# Nanobody substitutions against a Bacillota HNH endonuclease domain

The target was the AI2M/AI1M-like HNH endonuclease domain-containing protein from Bacillota.

Target sequence: MIHKQKFYLKKPTLGLRLKNNKCEWCGKETNNLKVYQVKKLKDLIDEYAWHVFMKSINRKTLVVCNECFEKINNSNEE

Starting nanobody, numbered sequentially along the chain: QVQLQESGGGLVQAGGSLRLSCAASGSISSFYYMGWYRQAPGKQREFVAISIQYLNPYAGSVKGRFTISRDNAKNTVYLQMNSLEPEDTAVYYCNVAYDGRDYWGQGTQVTVSA

A model of the two together, with the target as the first chain:
């Protein structure tokens, strides 16, 4: 299933995603969201599920709750 | 609180197939993220497949051979594993990320003999 968003006009901006009040990883509803960002998608290897997910949606950002933000950053610092 | 129970592991010859099941407490249609990880002896736990927001990303080593799916009627997530190789031998864990927390099952052993 390739780019399923074809029928929903266009991808929301980062600002709109921040206003959704929902973590894109765990689904937690919160207005306290953080942006996880990577520099280049092509340099990511298939080591972490969130990197593979970001490549699949072709986005260098992931809007997540505090808990998921800390999990991702702590895991990546290895 | 989410509780997960895996089943379907076992011993299989290379080239064979297995289907793992993960039964969850609560409705799985409410979870953004459900995933499968595996851990072989002496190795770190690694990502295998996830079901997140209508997408099913796979680790490169299993892409094309493994399929993750959900059955809302049975409240169960599956991992269909085809063309199994000895390198797929590991304990397989079901995982849910929900409401800022991670939940894990106890694991099911998959052993692939040459």
């Amino acid at each position: 299933m390739i780019h399923k968003q074809k029928f929903y006009l266009k991808k929301p901006t980062l600002g709109l995603r921040l206003k959704n009040n929902k973590c894109e990883w765990c689904g937690k509803e919160t207005n306290n969201l953080k942006v996880y960002q990577v520099k280049k998608l092509k340099d990511l290897i298939d080591e972490y599920a969130w990197h593979v997910f970001m490549k699949s949606i072709n986005r260098k950002t992931l809007v997540v709750c505090n808990e998921c933000f800390e999990k991702i950053n702590n895991s990546n610092e290895e | 609180q989410v509780q997960l129970q895996e089943s379907g592991g076992g011993l299989v010859q290379a080239g064979g197939s297995l289907r793992l099941s993960c039964a969850a407490s609560g409705s799985i249609s409410s979870f953004y993220y459900m995933g499968w990880y595996r851990q072989a002896p002496g190795k770190q736990r690694e990502f295998v497949a996830i079901s997140i927001q209508y997408l099913n990303p796979y680790a490169g080593s299993v892409k094309g051979r493994f399929t993750i799916s959900r059955d809302n009627a049975k409240n169960t997530v599956y991992l269909q594993m085809n063309s199994l190789e000895p390198e797929d031998t590991a304990v397989y864990y079901c995982n849910v990320a929900y409401d800022g927390r991670d939940y894990w099952g106890q694991g099911t052993q998959v052993t692939v003999s040459a």

All structures and binding effects described here were computed, and none was measured.

## P57->R + A59->G + A97->N

P57->R + A59->G + A97->N was predicted to be severely damaging. In the starting design, CDR2's P57 lay against target V52 and F53, CDR3's A97 rested on target C26, and A59 had no steady contact. The mutant could not be placed reliably on the target. Two compact nonpolar contact residues had become larger and polar, a plausible but unisolated cause.

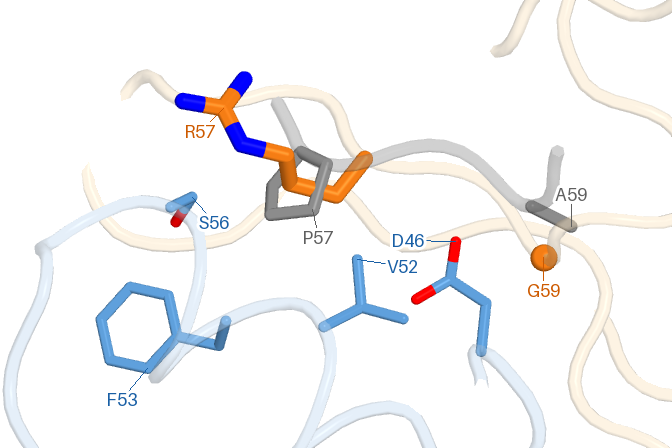
P57->R and A59->G near target D46, V52, F53 and S56, with old side chains gray, new ones orange and target residues blue. The close-ups each come from a single predicted structure, whose polar contacts are dashed; the text follows the consensus of the predictions, so the two can differ.

## I52->K + Q53->R + Y58->F

The predicted effect of I52->K + Q53->R + Y58->F was neutral, and the starting design remained the running best. In CDR2, I52 had packed against target W25 and F53. Lysine kept the F53 contact and hydrogen-bonded to the target's E24 backbone, as binder Q53 had done before. R53 found no steady partner, and position 58 stayed peripheral. One backbone bond may simply have replaced another.

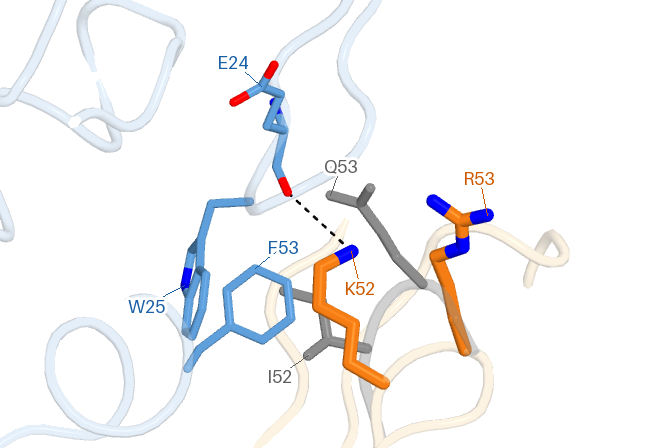
I52->K and Q53->R beside target E24, W25 and F53.

## L55->Y

L55->Y was predicted to boost binding and became the running best. Leucine at this CDR2 position had reached only target F53, whereas tyrosine also covered S56 and I57. The broader ring probably buried more of the target's helical surface.

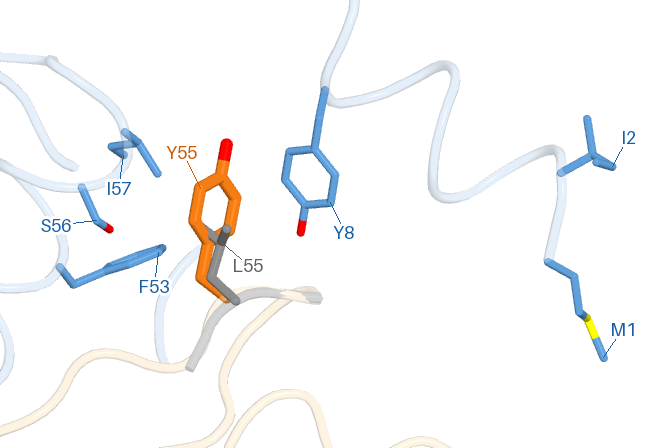
L55->Y with target M1, I2, Y8, F53, S56 and I57.

## A97->V + D99->N + D102->H

A97->V + D99->N + D102->H was expected to give a far weaker binder than the running best. Before these CDR3 substitutions, A97 contacted target C26, D99 grazed C26 and K28, and D102 formed a salt bridge with target K71. No dependable binding mode emerged afterward. Valine may have crowded C26, though this mutant alone could not separate the three effects.

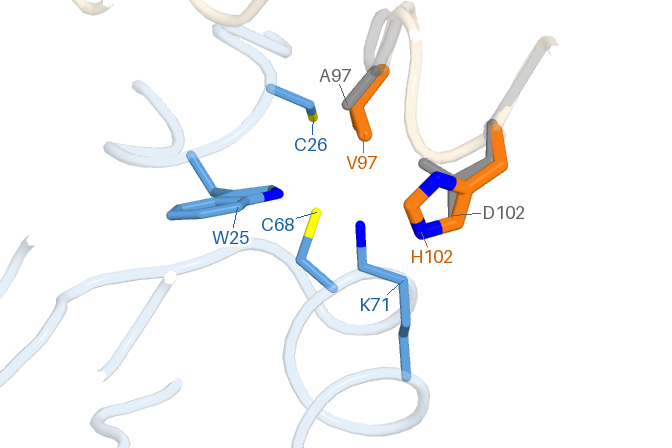
A97->V and D102->H, overlaid on the earlier design's pose, near target W25, C26, C68 and K71.

## I52->Y

The predicted effect of I52->Y was negative. Tyrosine packed against target E24 and F53 and bonded to the E24 backbone, but gave up isoleucine's contact with W25. Binder Q53 lost its own E24 bond, and binder Y32 left target C26. New contacts from binder I50 and D99 apparently did not compensate.

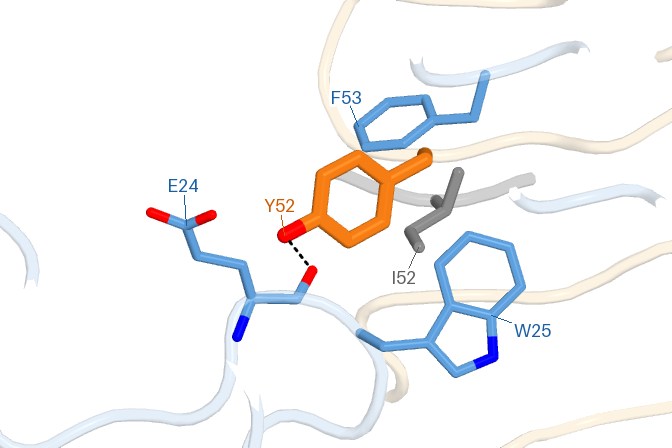
I52->Y beside target E24, W25 and F53.

## Y54->F + A97->N + G100->I

Y54->F + A97->N + G100->I was predicted to diminish binding sharply. Binder position 54 had no steady contact either way. In CDR3, N97 only brushed target C26, which alanine had packed against, while I100 pressed on target K28 and E67, which glycine had merely skimmed. Binder I50 also lost target A49. Extra bulk in CDR3 may have disturbed the fit.

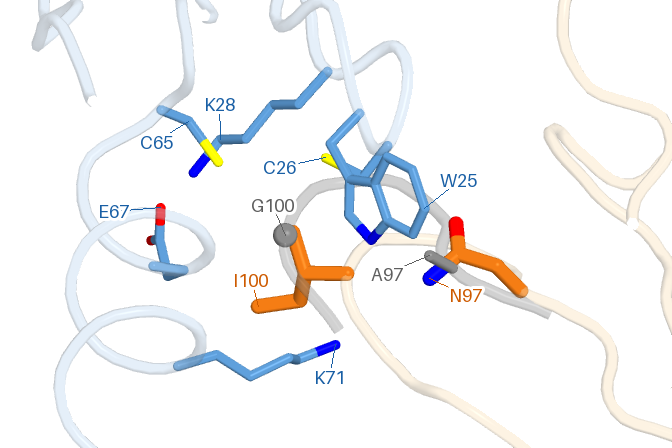
G100->I and A97->N near target W25, C26, K28, C65, E67 and K71.

## I52->S

I52->S was predicted to be highly damaging. Serine lost target W25 and scarcely reached F53, probably being too small and polar to fill the space by these rings. Binder Y32 and Y33 gained hydrogen bonds, but binder Q53 lost its bond to target E24, and Y55 came off target F53.

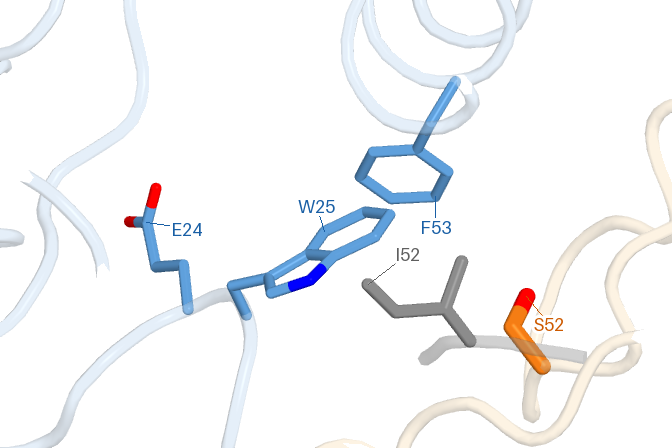
I52->S with target E24, W25 and F53.

## Y98->D + D99->E + D102->N

For Y98->D + D99->E + D102->N, the predicted effect was strongly negative. Binder Y98 and D99 had only skirted the target's C26 loop, while D102 paired with target K71. The mutant had no trustworthy modelled complex, so the contacts could not show whether the lost ring or the redistributed CDR3 charge mattered more.

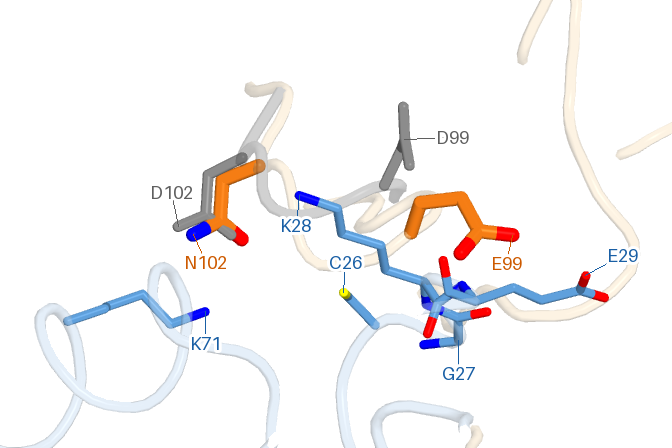
D102->N and D99->E, overlaid on the earlier design's pose, near target C26, G27, K28, E29 and K71.

## I52->M

With I52->M, the nanobody was expected to be a much weaker binder. Isoleucine's packing on target W25 and F53 gave way to an uncertain binding mode. Methionine is also hydrophobic but is flexible and unbranched, suggesting that shape mattered here as well.

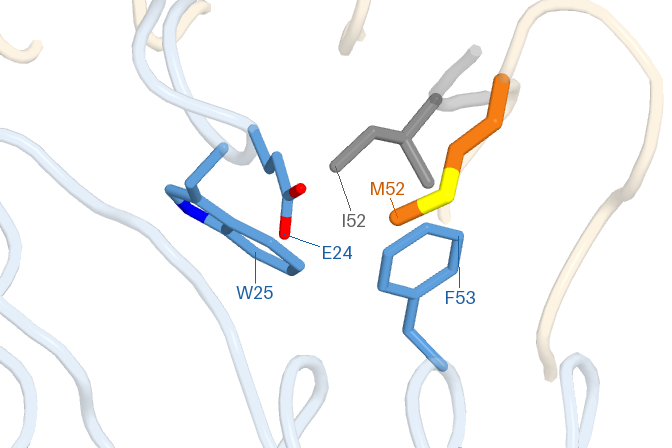
I52->M next to target E24, W25 and F53.

## I52->H

I52->H was predicted to diminish binding. Histidine kept the packing on target W25 and F53 and added hydrogen bonds to the E24 and W25 backbone, while binder Q53 lost its E24 bond. These contacts did not readily explain the decline, although burying a polar ring may have carried a cost.

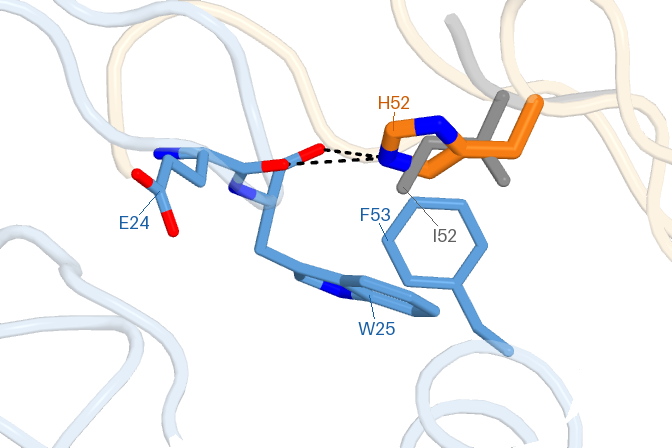
I52->H against target E24, W25 and F53.

## I52->Q

A large negative effect was predicted for I52->Q. Glutamine retained target F53 but not W25. Binder I50 also lost target W25, F47 lost target A49, and Q53 lost its bond to target E24, despite gains at binder P57 and D99. Lysine, tyrosine and histidine had each bonded to the E24 backbone from position 52. Glutamine, like serine, did not, which may partly explain its steeper decline.

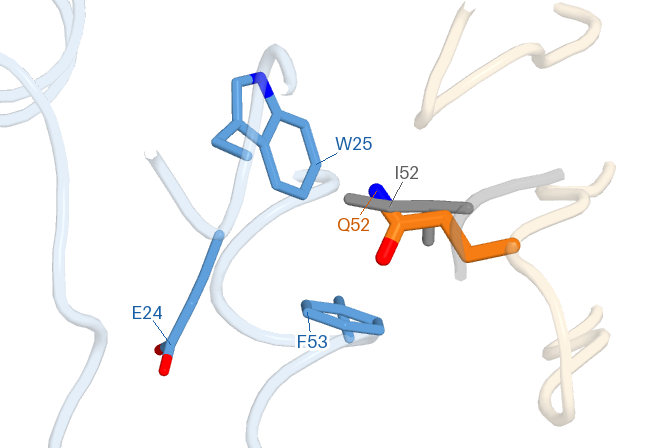
I52->Q beside target E24, W25 and F53.

## Y33->R + D99->N + D102->H

Y33->R + D99->N + D102->H was predicted to be advantageous, and all three substitutions entered the running best. In CDR1, R33 kept tyrosine's packing on target W25 and added a hydrogen bond to its backbone. N99 bonded to the backbone of target C26 and E29, where aspartate had made only glancing contacts. H102 gave up the salt bridge to target K71, while framework Y37 and W104 reached target E77 and E78.

The salt bridge was therefore dispensable in this setting. The same two CDR3 substitutions had fared badly alongside A97->V, suggesting that valine was harmful, that R33 was needed, or both.

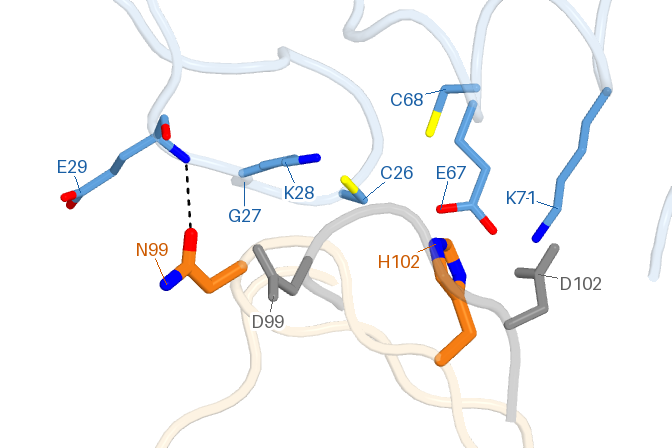
D99->N and D102->H near target C26, G27, K28, E29, E67, C68 and K71.

## Y32->R + N99->I + G100->F

Y32->R + N99->I + G100->F was predicted to be very damaging relative to the new running best. CDR1's Y32 had spread across target K22 and E24 through G27, with binder N99 bonded to the same loop and G100 close by. No reliable complex was obtained. Losing the tyrosine ring and adding hydrophobic bulk to CDR3 could each have spoiled this close fit.

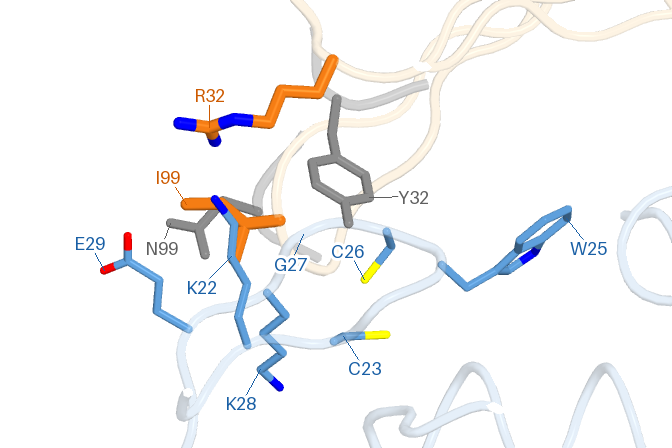
Y32->R and N99->I, overlaid on the earlier design's pose, near target K22, C23 and W25 through E29.

## Y32->W + I50->V + N99->L

The expectation for Y32->W + I50->V + N99->L was a far weaker binder. The substitutions enlarged the ring lying on the target's K22 to G27 loop, shortened a CDR2 side chain resting on target W25, and removed N99's hydrogen-bonding amide. The mutant's placement was uncertain, and no single substitution could be blamed.

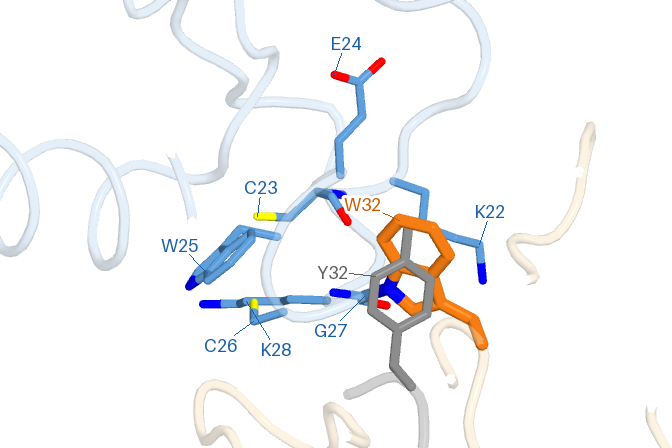
Y32->W with target residues K22 through K28.

## Y32->H + Y55->D + Y58->F

Y32->H + Y55->D + Y58->F was predicted to diminish binding greatly. Binder Y58 had been marginal, but Y32 covered the target's W25 loop and Y55 covered target F53, S56 and I57. No convincing binding mode remained. A smaller ring at the first patch and a carboxylate at the largely nonpolar second may have weakened both at once.

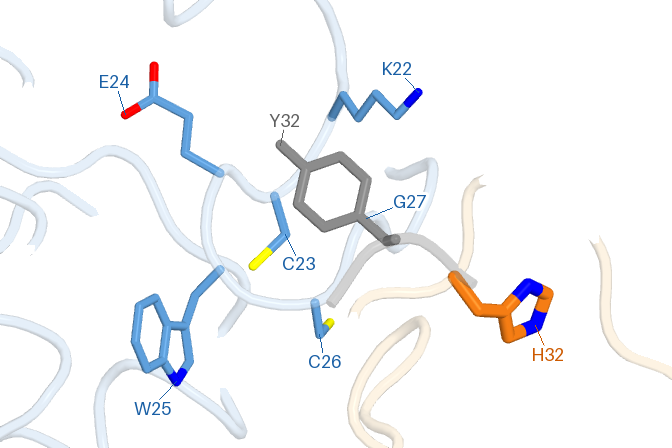
Y32->H, overlaid on the earlier design's pose, with target K22 through G27.

## Q53->W + Y54->G + Y58->S

The predicted effect of Q53->W + Y54->G + Y58->S was positive, and this mutant became the running best. Binder Q53 had bonded to the target's E24 backbone and touched F53. Tryptophan dropped that bond but packed across target E24, F53 and I57, while binder positions 54 and 58 still made little or no contact.

Binder Y55 and P57 released target F53, I50 regained target A49, and the backbone bond to target C26 passed from binder N99 to G100. The broad indole offered a plausible explanation for the gain, but removing two tyrosines may also have helped CDR2 settle.

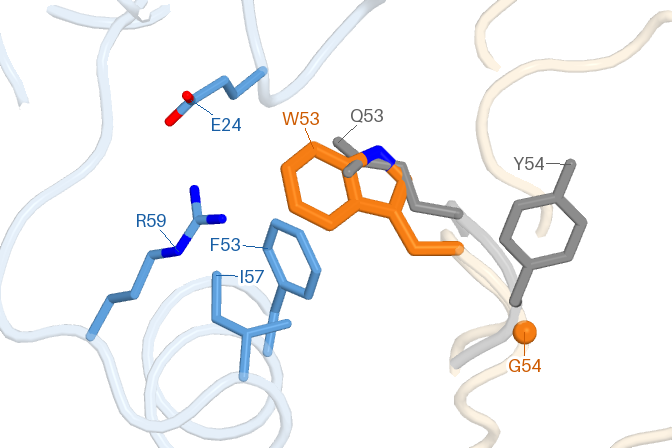
Q53->W and Y54->G near target E24, F53, I57 and R59.

## W53->F + Y55->L + H102->D

W53->F + Y55->L + H102->D was expected to make a weaker binder. Phenylalanine reached only target F53, losing E24 and I57, and leucine just grazed the S56 and I57 surface that tyrosine had covered. Binder D102 restored the salt bridge to target K71, but framework Y37 and F47 lost target E77 and Y48. The charge pair apparently could not offset the reduced packing.

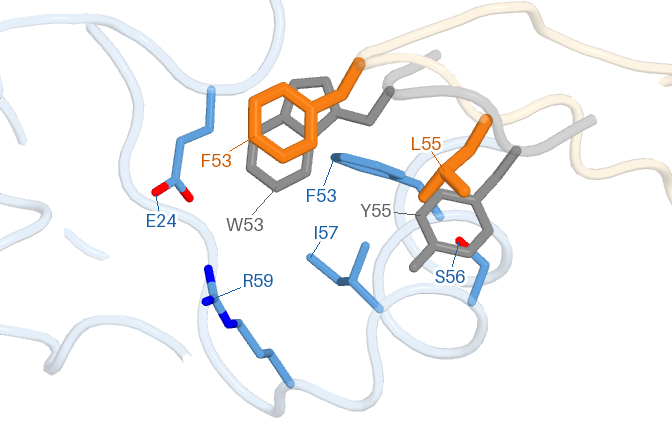
W53->F and Y55->L with target E24, F53, S56, I57 and R59.

## Y55->W + S58->I + N99->I

Severe damage to binding was predicted for Y55->W + S58->I + N99->I. Binder Y55 had rested on target S56 and I57, while S58 and N99 lightly touched target V52 and C26, respectively. The mutant could not be positioned with confidence. Every mutant with a hydrophobic residue at 99 had fared badly, though always with other substitutions, so tryptophan at 55 could not be judged alone.

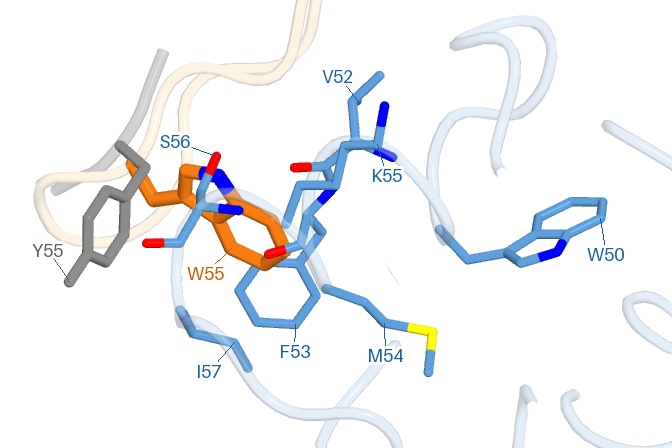
Y55->W, overlaid on the earlier design's pose, with target W50 and V52 through I57.

## G100->W

G100->W was predicted to be strongly damaging. Tryptophan packed on target K28 and E67, but glycine's backbone bond to target C26 disappeared, as did binder A97's contact with C26. Framework F47 and G60 also lost target Y48 and D46. A bulky side chain here probably shifted the nanobody off its seat, consistent with the mutants carrying isoleucine or phenylalanine.

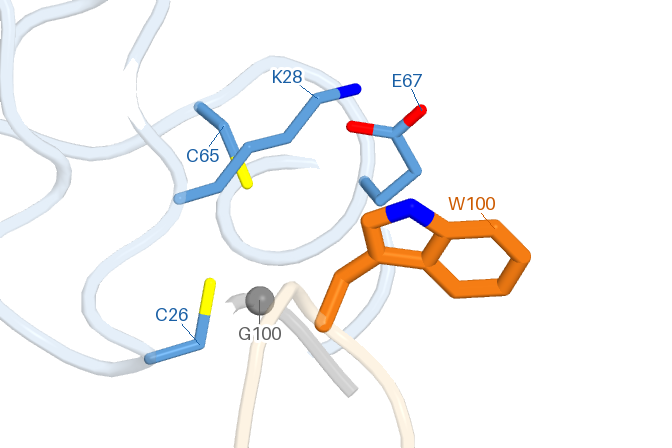
G100->W near target C26, K28, C65 and E67.

## Final design

The best design overall carried Y33->R + Q53->W + Y54->G + L55->Y + Y58->S + D99->N + D102->H. It was expected to be a much stronger binder than the starting nanobody, and its interface was modelled with confidence.

Final sequence: QVQLQESGGGLVQAGGSLRLSCAASGSISSFYRMGWYRQAPGKQREFVAISIWGYNPSAGSVKGRFTISRDNAKNTVYLQMNSLEPEDTAVYYCNVAYNGRHYWGQGTQVTVSA

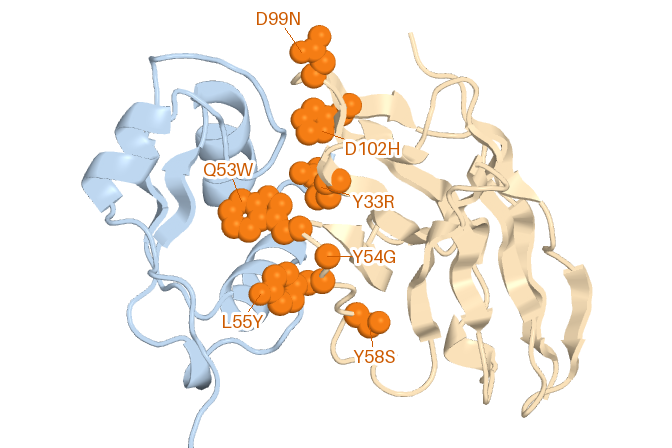
The final complex, with the target pale blue, the binder pale orange and side chains that differ from the start as orange spheres.

## What the target asked of a binder

The predictions favored close packing and backbone hydrogen bonds along the target's K22 to G27 loop. Binder Y32 spanned this loop and bonded to the C23 and E24 backbone, R33 both packed on and bonded to W25, and small residues, A97 and G100, fitted against C26.

On the target's helical face, they favored broad aromatic coverage of F53, S56 and I57 by binder W53 and Y55. Branched hydrophobic residues suited binder positions 50 and 52, bridging target W25 to A49 and F53, respectively, and no replacement improved on I52. Binder F47 and P57 covered target V52, while framework G60, Y37 and W104 reached target D46, E77 and E78.

The predictions argued most directly against replacing binder I52 with serine, glutamine or methionine, and against bulk at 100. Evidence from combined substitutions also discouraged replacing Y32, enlarging A97, putting hydrophobic residues at 99, or giving up aromatic coverage while restoring the salt bridge to target K71.